Tuning a minibinder against a Helicobacter methyltransferase domain protein

The target is a methyltransferase type 12 domain-containing protein from Helicobacter.

Target sequence: MNELGCGYGALYRFLQEKKYRVDYVGYDISEEMLHIAKEYTNNEVSLICSDRITQEADYSITSGIFNAKFSYDDKIWLEYILEILHNMNEMSRKGFSFNMLTNFVDYKNPNLYYADPNYFFDYVRKNFSKNLILLHDYDLWEWTILVRK

Starting binder sequence: SPYALYFNAQSSILLAMIKASGDEELASKFLERLRALLKEIEEMSDEDAVEAMSEFLREFSREVYEAINN

In silico complex, binder last:
């Protein structure tokens, strides 16, 4: 299992607490955060400094990495998102998941990227797999797509 | 806990914002305090850990806002 944007490794610890046995690789662009993650995961997992998944796994997950676009233009940020989604699809033998903030809101912060779930549902269906689940949770102002290959 | 997953995501965003601001001292402080907090919460109840993580986010959100606006 790959996690893109693993931070300090909270997901691995959560899975261990739930008694899931998983071969885990965490990716983050911050060397300093990965140093903390190494300690927090008790040296039990592989950690890679990269903005891309570089090793194949059955499943890959990312959470929250698309939300803060800062000063990037929405079109440029979308191109980045699609590059990452293609990387996740290539490196995931069985499936992957990602989430974004919904664009079904009245007010938008200019530093955040609000994504149209209909656009991404159709993009995933056309480019990656017809086997997908869209979970739209308006109470959290986000949606998740799970892709099964 | 589910809050730990939220905290992981929020702390990563805060670090990215600190680095974008160019404040290297704040980045070092953030990372040192994060490392310490993660050790401290190991010995806390879930309720106390959530409160400690929440206070951390409030403190550093204020400092990030100040760093960006100064």
């Amino acid at each position: 299992m790959n996690e893109l944007g693993c931070g300090y490794g909270a997901l691995y610890r959560f899975l261990q607490e739930k008694k899931y046995r998983v071969d885990y690789v965490g990716y983050d662009i911050s060397e300093e955060m990965l140093h903390i993650a190494k300690e927090y995961t008790n040296n039990e997992v592989s950690l890679i400094c990269s903005d891309r998944i570089t090793q194949e796994a059955d499943y890959s997950i990312t959470s929250g990495i698309f939300n803060a676009k800062f000063s990037y233009d929405d079109k440029i940020w979308l191109e980045y998102i699609l590059e990452i989604l293609h990387n996740m699809n290539e490196m995931s033998r069985k499936g992957f998941s990602f989430n974004m903030l919904t664009n079904f809101v009245d007010y938008k912060n200019p530093n955040l990227y609000y994504a149209d779930p209909n656009y991404f549902f159709d993009y995933v269906r056309k480019n990656f797999s017809k086997n997908l689940i869209l979970l739209h949770d308006y109470d959290l102002w986000e949606w998740t797509i799970l892709v099964r290959k | 806990s589910p809050y730990a997953l939220y905290f992981n995501a929020q702390s990563s965003i805060l670090l990215a914002m600190i680095k974008a601001s160019g404040d290297e001292e704040l980045a070092s402080k953030f990372l040192e305090r994060l490392r310490a907090l993660l050790k401290e919460i190991e010995e806390m109840s879930d309720e106390d850990a959530v409160e400690a993580m929440s206070e951390f986010l409030r403190e550093f959100s204020r400092e990030v806002y100040e760093a960006i606006n100064n």

Every structure and binding outcome here is a prediction from computer models of the complex, and none was measured.

The first step was Ala4→Phe/Asn8→Trp, in the binder's first helix. Ala4 made a backbone hydrogen bond to target Tyr8, while Asn8 hydrogen-bonded to the loop backbone at target Cys6 and Tyr8 and lay against Tyr8 and Ala10. Predicted affinity fell sharply, and no reliable bound arrangement emerged. Two large rings probably crowded a loop that the small residues had approached closely.

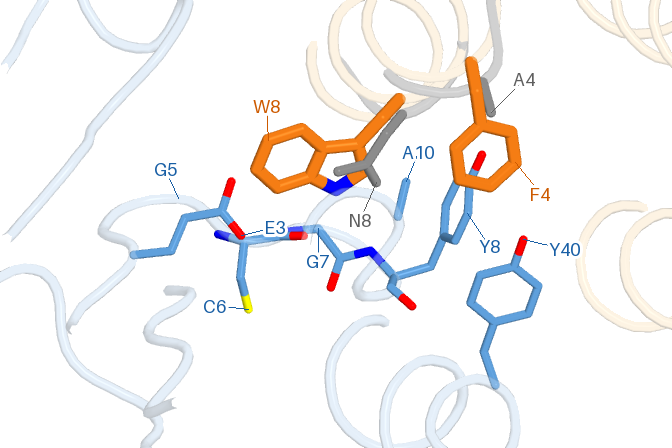
Asn8→Trp/Ala4→Phe overlaid on the earlier pose near target Cys6, Tyr8 and Ala10, with old side chains gray, new ones orange and target residues blue. Dashes in these pictures mark polar contacts in a single prediction; the discussion ignores those that don't recur across predictions.

Step two combined Asn8→Trp/Arg35→Gln. In the binder's second helix, Arg35 rested on target Ile36 and formed a salt bridge with Glu39. The result was a large predicted loss, with the binder's placement uncertain. Tryptophan cannot reproduce asparagine's hydrogen bonding and glutamine has no charge for a salt bridge, so either could have contributed.

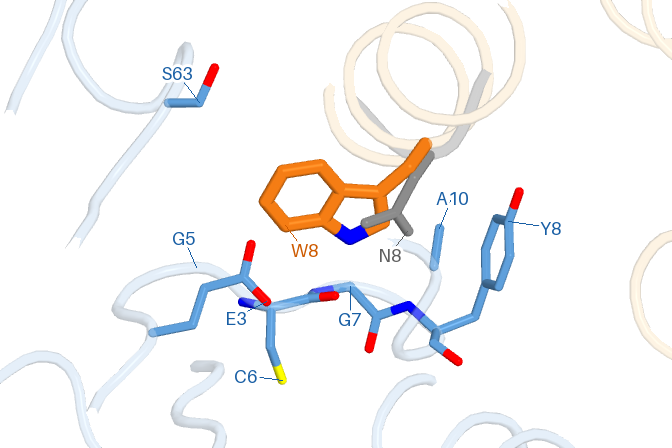
Asn8→Trp overlaid on the earlier pose, beside target Cys6, Gly7, Tyr8 and Ala10.

Next came Leu5→Ala/Leu34→Phe. Binder Leu5 covered the target's helical patch of Ala10, Leu11 and Phe14, and Leu34 sat against target Tyr8, Met33 and Ile36. Computed binding went down steeply, leaving no dependable pose. Alanine may have left one hydrophobic patch underfilled while the rigid ring fitted the other poorly.

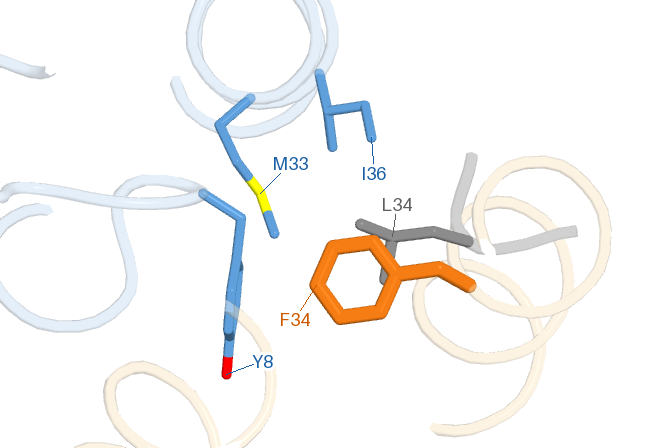
Leu34→Phe with target Tyr8, Met33 and Ile36.

Step four, Phe7→Tyr/Asn8→Leu, changed two binder neighbors that both touched target Tyr8. The modelled interface deteriorated badly and gave no trustworthy contacts. Leucine is about the size of asparagine but cannot hydrogen-bond through its side chain, a plausible cost beside exposed backbone, though the added hydroxyl at position 7 may also have mattered.

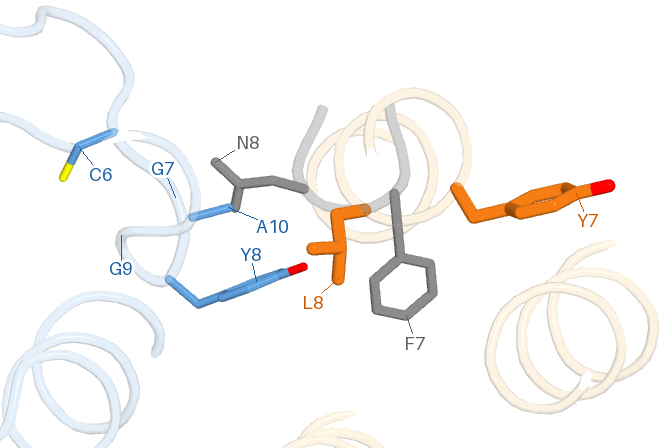
Asn8→Leu/Phe7→Tyr superimposed on the earlier pose, along target residues Cys6 to Ala10.

Arg35→Gln/Leu38→Asp altered the binder's link to target Glu39 along with a leucine that lay against target Tyr8 and Tyr40. The pair was predicted to be severely damaging, and the model could not place the binder with confidence. Burying a carboxylate against aromatic rings is usually costly, and giving up the salt bridge probably added to the penalty.

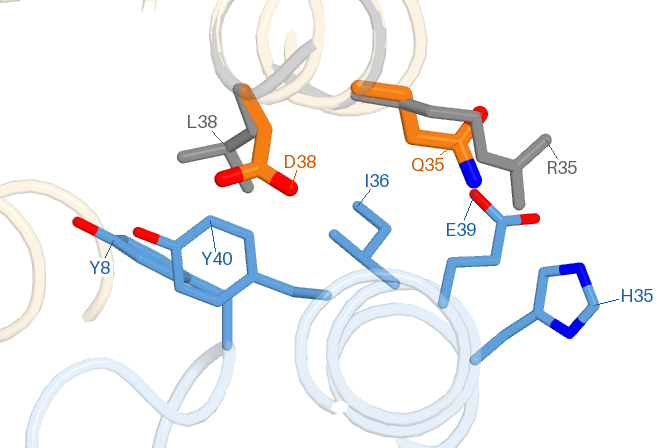
Leu38→Asp/Arg35→Gln overlaid on the earlier pose, near target Tyr8, Ile36, Glu39 and Tyr40.

Step six tried Leu5→Phe/Arg35→His, at the binder's contacts with the target's Ala10 patch and with Ile36 and Glu39. Predicted affinity fell. Phe5 kept target Leu11 and Phe14 but lost Ala10. His35 touched Ile36 and hydrogen-bonded to Glu39, while binder Lys39 took over the salt bridge. These substitutes seem to have fitted less well than the originals.

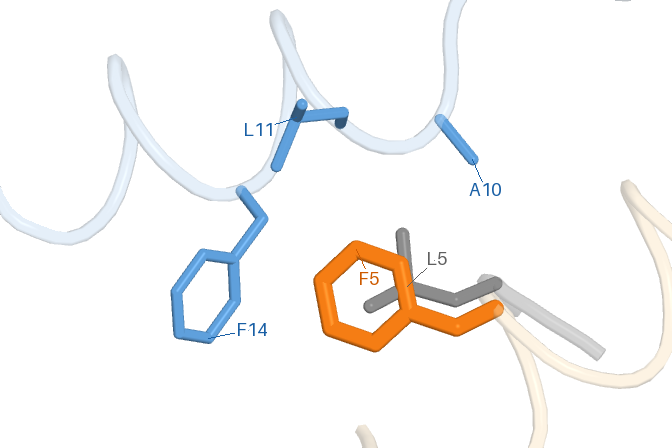
Leu5→Phe with target Ala10, Leu11 and Phe14.

Asn8→Thr/Leu34→Gln followed, replacing the binder's hydrogen-bonding partner for the Cys6 loop and a leucine resting on target Met33 and Ile36. This brought a heavy predicted loss and no settled pose. Threonine may be too short to reach the same backbone atoms, and glutamine put a polar group on a greasy surface.

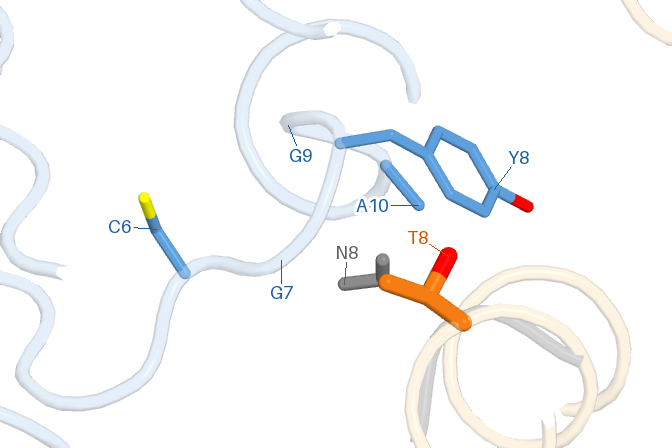
Asn8→Thr superimposed on the earlier pose, beside target Cys6, Tyr8 and Ala10.

Step eight was Ile13→Leu/Met17→Gln, farther along the first helix. Binder Ile13 had no consistent target contact, and Met17 leaned on target Phe70. Computed binding went up, and this variant became the running best. Leu13 reached target Ala68, while Gln17 only grazed Phe70. The new contact may have helped, as may leucine's greater preference for helices, but the two mutations were not tested separately.

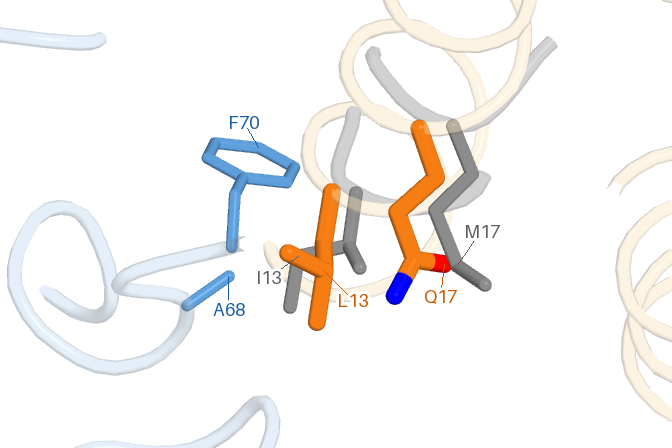
Met17→Gln/Ile13→Leu with target Ala68 and Phe70.

On that new background, Gln17→Trp/Leu38→Tyr changed the binder's light touch on target Phe70 and its contact with Tyr8 and Tyr40. Predicted affinity dropped a long way, with no credible bound arrangement. Although aromatic rings can stack well, there may have been too little room for them here.

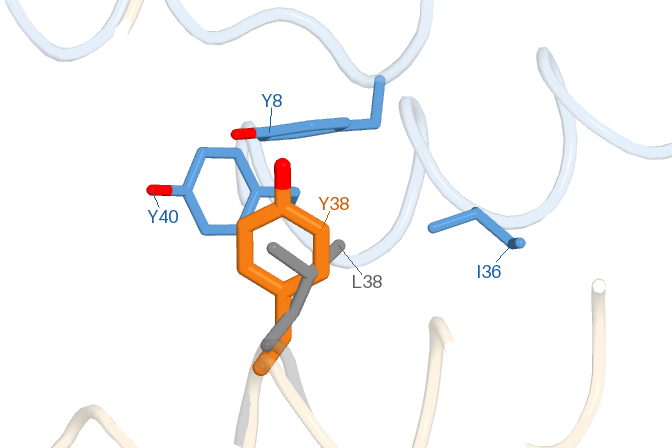
Leu38→Tyr overlaid on the earlier pose, among target Tyr8, Ile36 and Tyr40.

Step ten paired Gln17→Val/Leu34→Trp. Binder Gln17 skimmed target Phe70, and Leu34 now touched Met33 and Ile36. The modelled interface deteriorated greatly, and the binder's position was unresolved. Together with the phenylalanine and glutamine variants, this suggested that position 34 suits a medium-sized aliphatic side chain, although valine's weak helix preference could share the blame.

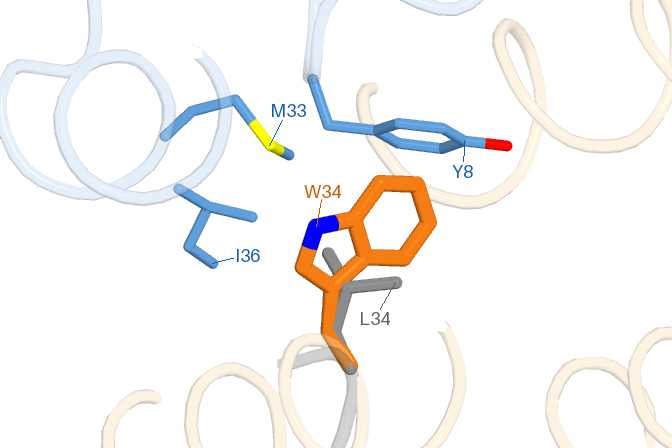
Leu34→Trp overlaid on the earlier pose, next to target Tyr8, Met33 and Ile36.

Asn8→Gln/Leu38→Ile made conservative changes to two binder residues touching target Tyr8, one also bonded to the loop backbone and the other against Tyr40. The outcome was a predicted loss. Gln8 hydrogen-bonded to the backbone of target Cys6, Gly9 and Ala10, and Ile38 retained both tyrosines. However, binder Ala4 lost its hydrogen bond and Leu34 lost target Ile36, suggesting that the altered shapes disturbed the surrounding fit.

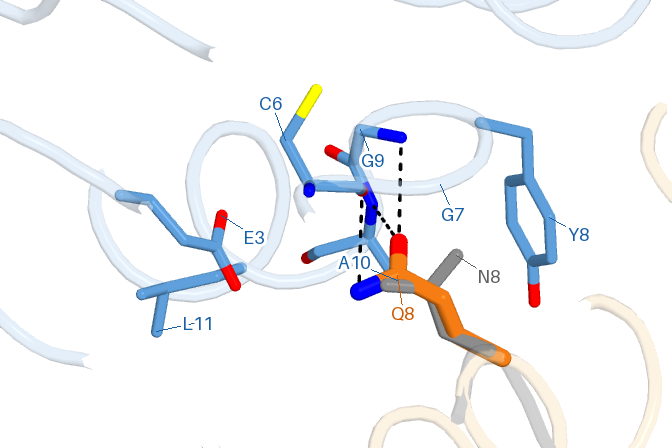
Asn8→Gln with target Cys6, Tyr8, Gly9 and Ala10.

Step twelve, Leu5→Lys/Leu38→Ala, replaced the binder leucines that met target Ala10, Leu11 and Phe14 on one side and Tyr8 and Tyr40 on the other. Computed binding plunged, and no convincing pose remained. A charge on the first hydrophobic patch and a gap at the second are both likely explanations.

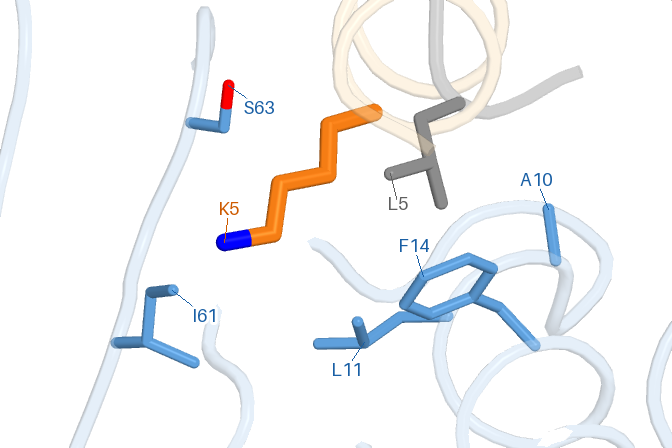
Leu5→Lys near target Ala10, Leu11 and Phe14.

Then came Ser11→Asn/Ala16→Gln. Binder Ser11 brushed target Tyr8 and Met33, and Ala16 touched Phe70. Predicted affinity was essentially unchanged, so the running best stayed. Asn11 settled against Tyr8 and Gln16 kept Phe70. Elsewhere, binder Asn8 gained a backbone hydrogen bond to target Tyr8, Leu31 touched Ile36, and Arg35 bonded to target His35. Binder Ala4 and Phe7 lost their contacts with Tyr8 and Leu5 lost Phe14, so the changes may have cancelled out.

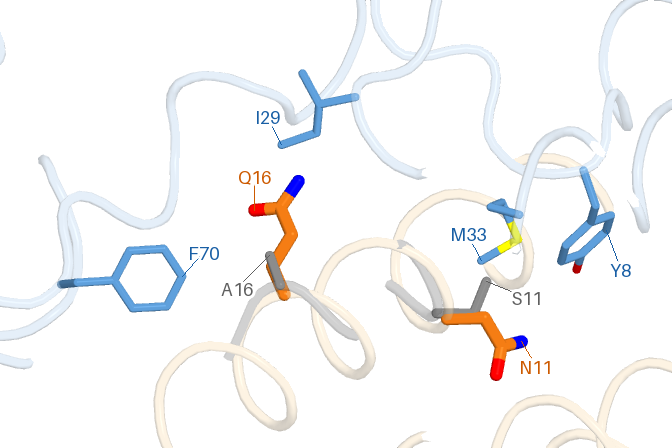
Ser11→Asn/Ala16→Gln with target Tyr8, Met33 and Phe70.

Step fourteen was Asn8→Met/Leu13→Tyr, changing the binder's hydrogen bonds to the Cys6 loop and its contact with target Ala68. A large predicted loss followed. Met8 lay along target Cys6, Gly7, Tyr8 and Ala10 without hydrogen bonds, and Tyr13 reached both Ala68 and Leu112. The extra surface contact apparently could not make up for leaving the loop backbone unpartnered, though the tyrosine may have had its own cost.

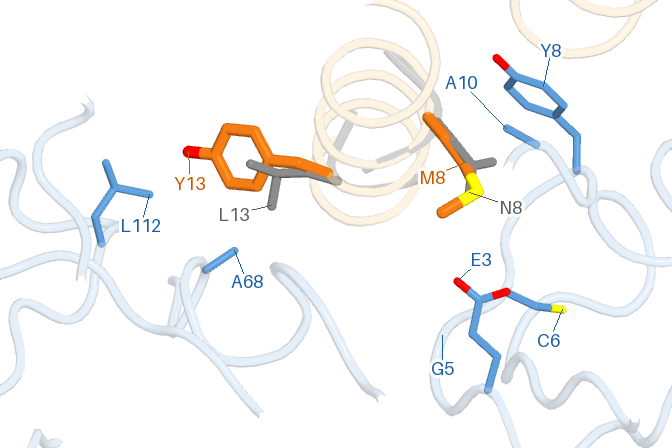
Asn8→Met/Leu13→Tyr with target Cys6, Tyr8, Ala10, Ala68 and Leu112.

Ser1→Asn/Ile68→Glu involved the binder's first residue, which only skirted target Phe14 and Glu17, and a third-helix residue with no lasting target contact. The pair was predicted to be tolerated, with no real change, and was not carried forward. Asn1 remained marginal and Glu68 made no steady contact, which probably explains the lack of effect.

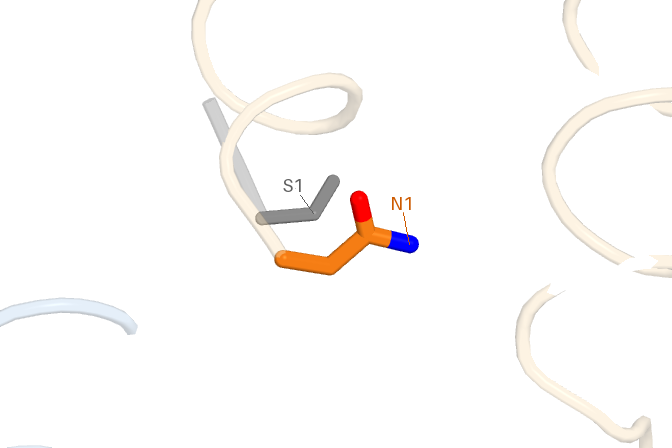
Ser1→Asn, with no target residue close enough to be drawn.

Step sixteen tried Phe7→Met/Asn8→Asp, at the binder's ring contact with target Tyr8 and the neighboring hydrogen bonds to the loop. Computed binding went down. Asp8 bonded to the backbone of target Tyr8, Gly9 and Ala10 but not Cys6, and Met7 scarcely reached Tyr8. Binder Ser11 gained Tyr8 and Arg35 bonded to target His35, while Ala4 lost its hydrogen bond and Leu13 lost Ala68. As with glutamine, asparagine's particular bonding geometry may have been missed, and so may the phenyl ring.

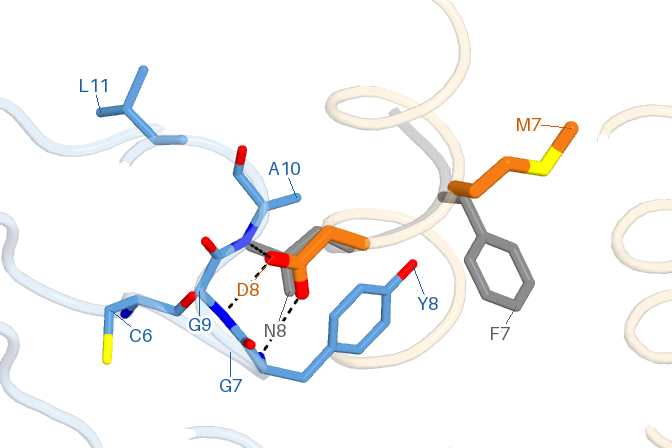
Asn8→Asp/Phe7→Met along target Cys6, Tyr8, Gly9 and Ala10.

Step seventeen, Ala9→Arg/Ala20→His, changed two residues in the binder's first helix that had no regular contact with the target. The modelled interface improved, and the variant became the running best. Arg9 lay against target Ser63 and Gly64, hydrogen-bonded to Ser63 and formed a salt bridge with Glu142 on a strand. His20 rested on target Phe70, while Leu13 lost Ala68. The longer side chains probably helped by reaching partners that alanine could not, though their separate shares are unknown.

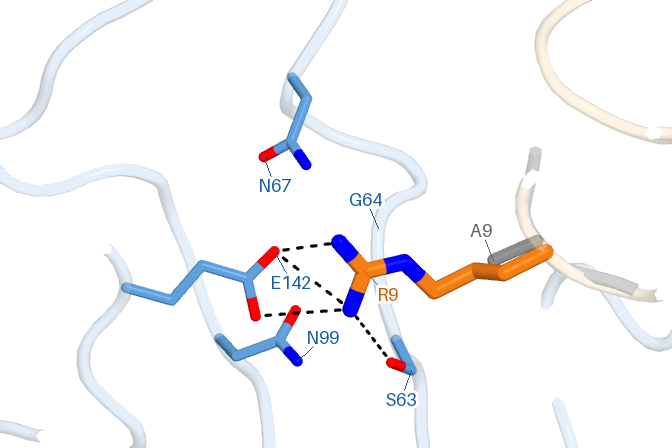
Ala9→Arg with target Ser63, Gly64 and Glu142.

That design was the best overall. It carried Ala9→Arg/Ile13→Leu/Met17→Gln/Ala20→His, had a confidently modelled interface, and showed a large predicted gain over the start.

Final binder sequence: SPYALYFNRQSSLLLAQIKHSGDEELASKFLERLRALLKEIEEMSDEDAVEAMSEFLREFSREVYEAINN

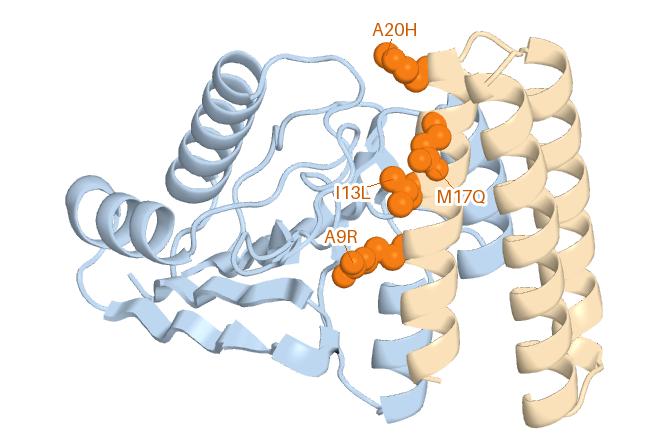
The final complex, with the target pale blue, the binder pale orange and the side chains that differ from the start as orange spheres.

For this target, the predictions favor keeping the fit around its Tyr8 loop intact. That means asparagine at binder position 8 to bond to the loop backbone, supported by a small Ala4 and the ring of Phe7. They also favor leucines at binder position 5 against target Ala10, Leu11 and Phe14, at 34 against Met33 and Ile36, and at 38 against Tyr8 and Tyr40. Every variant that replaced Asn8 or one of these leucines was a predicted loss, although mutations always came in pairs. Bulky rings, charges and truncations look best avoided at these sites, and even close chemical relatives gave no benefit.

Around that core, the favored design has binder Leu15 against target Met33, and salt bridges from binder Lys19, Arg35 and Glu42 to target Glu32, Glu39 and Arg13, respectively. The predicted gains came from first-helix positions outside the core: a long, positive side chain at 9 reaching target Ser63 and Glu142, together with histidine at 20 against Phe70, and leucine at 13 together with glutamine at 17, which also rests on Phe70 in the final model.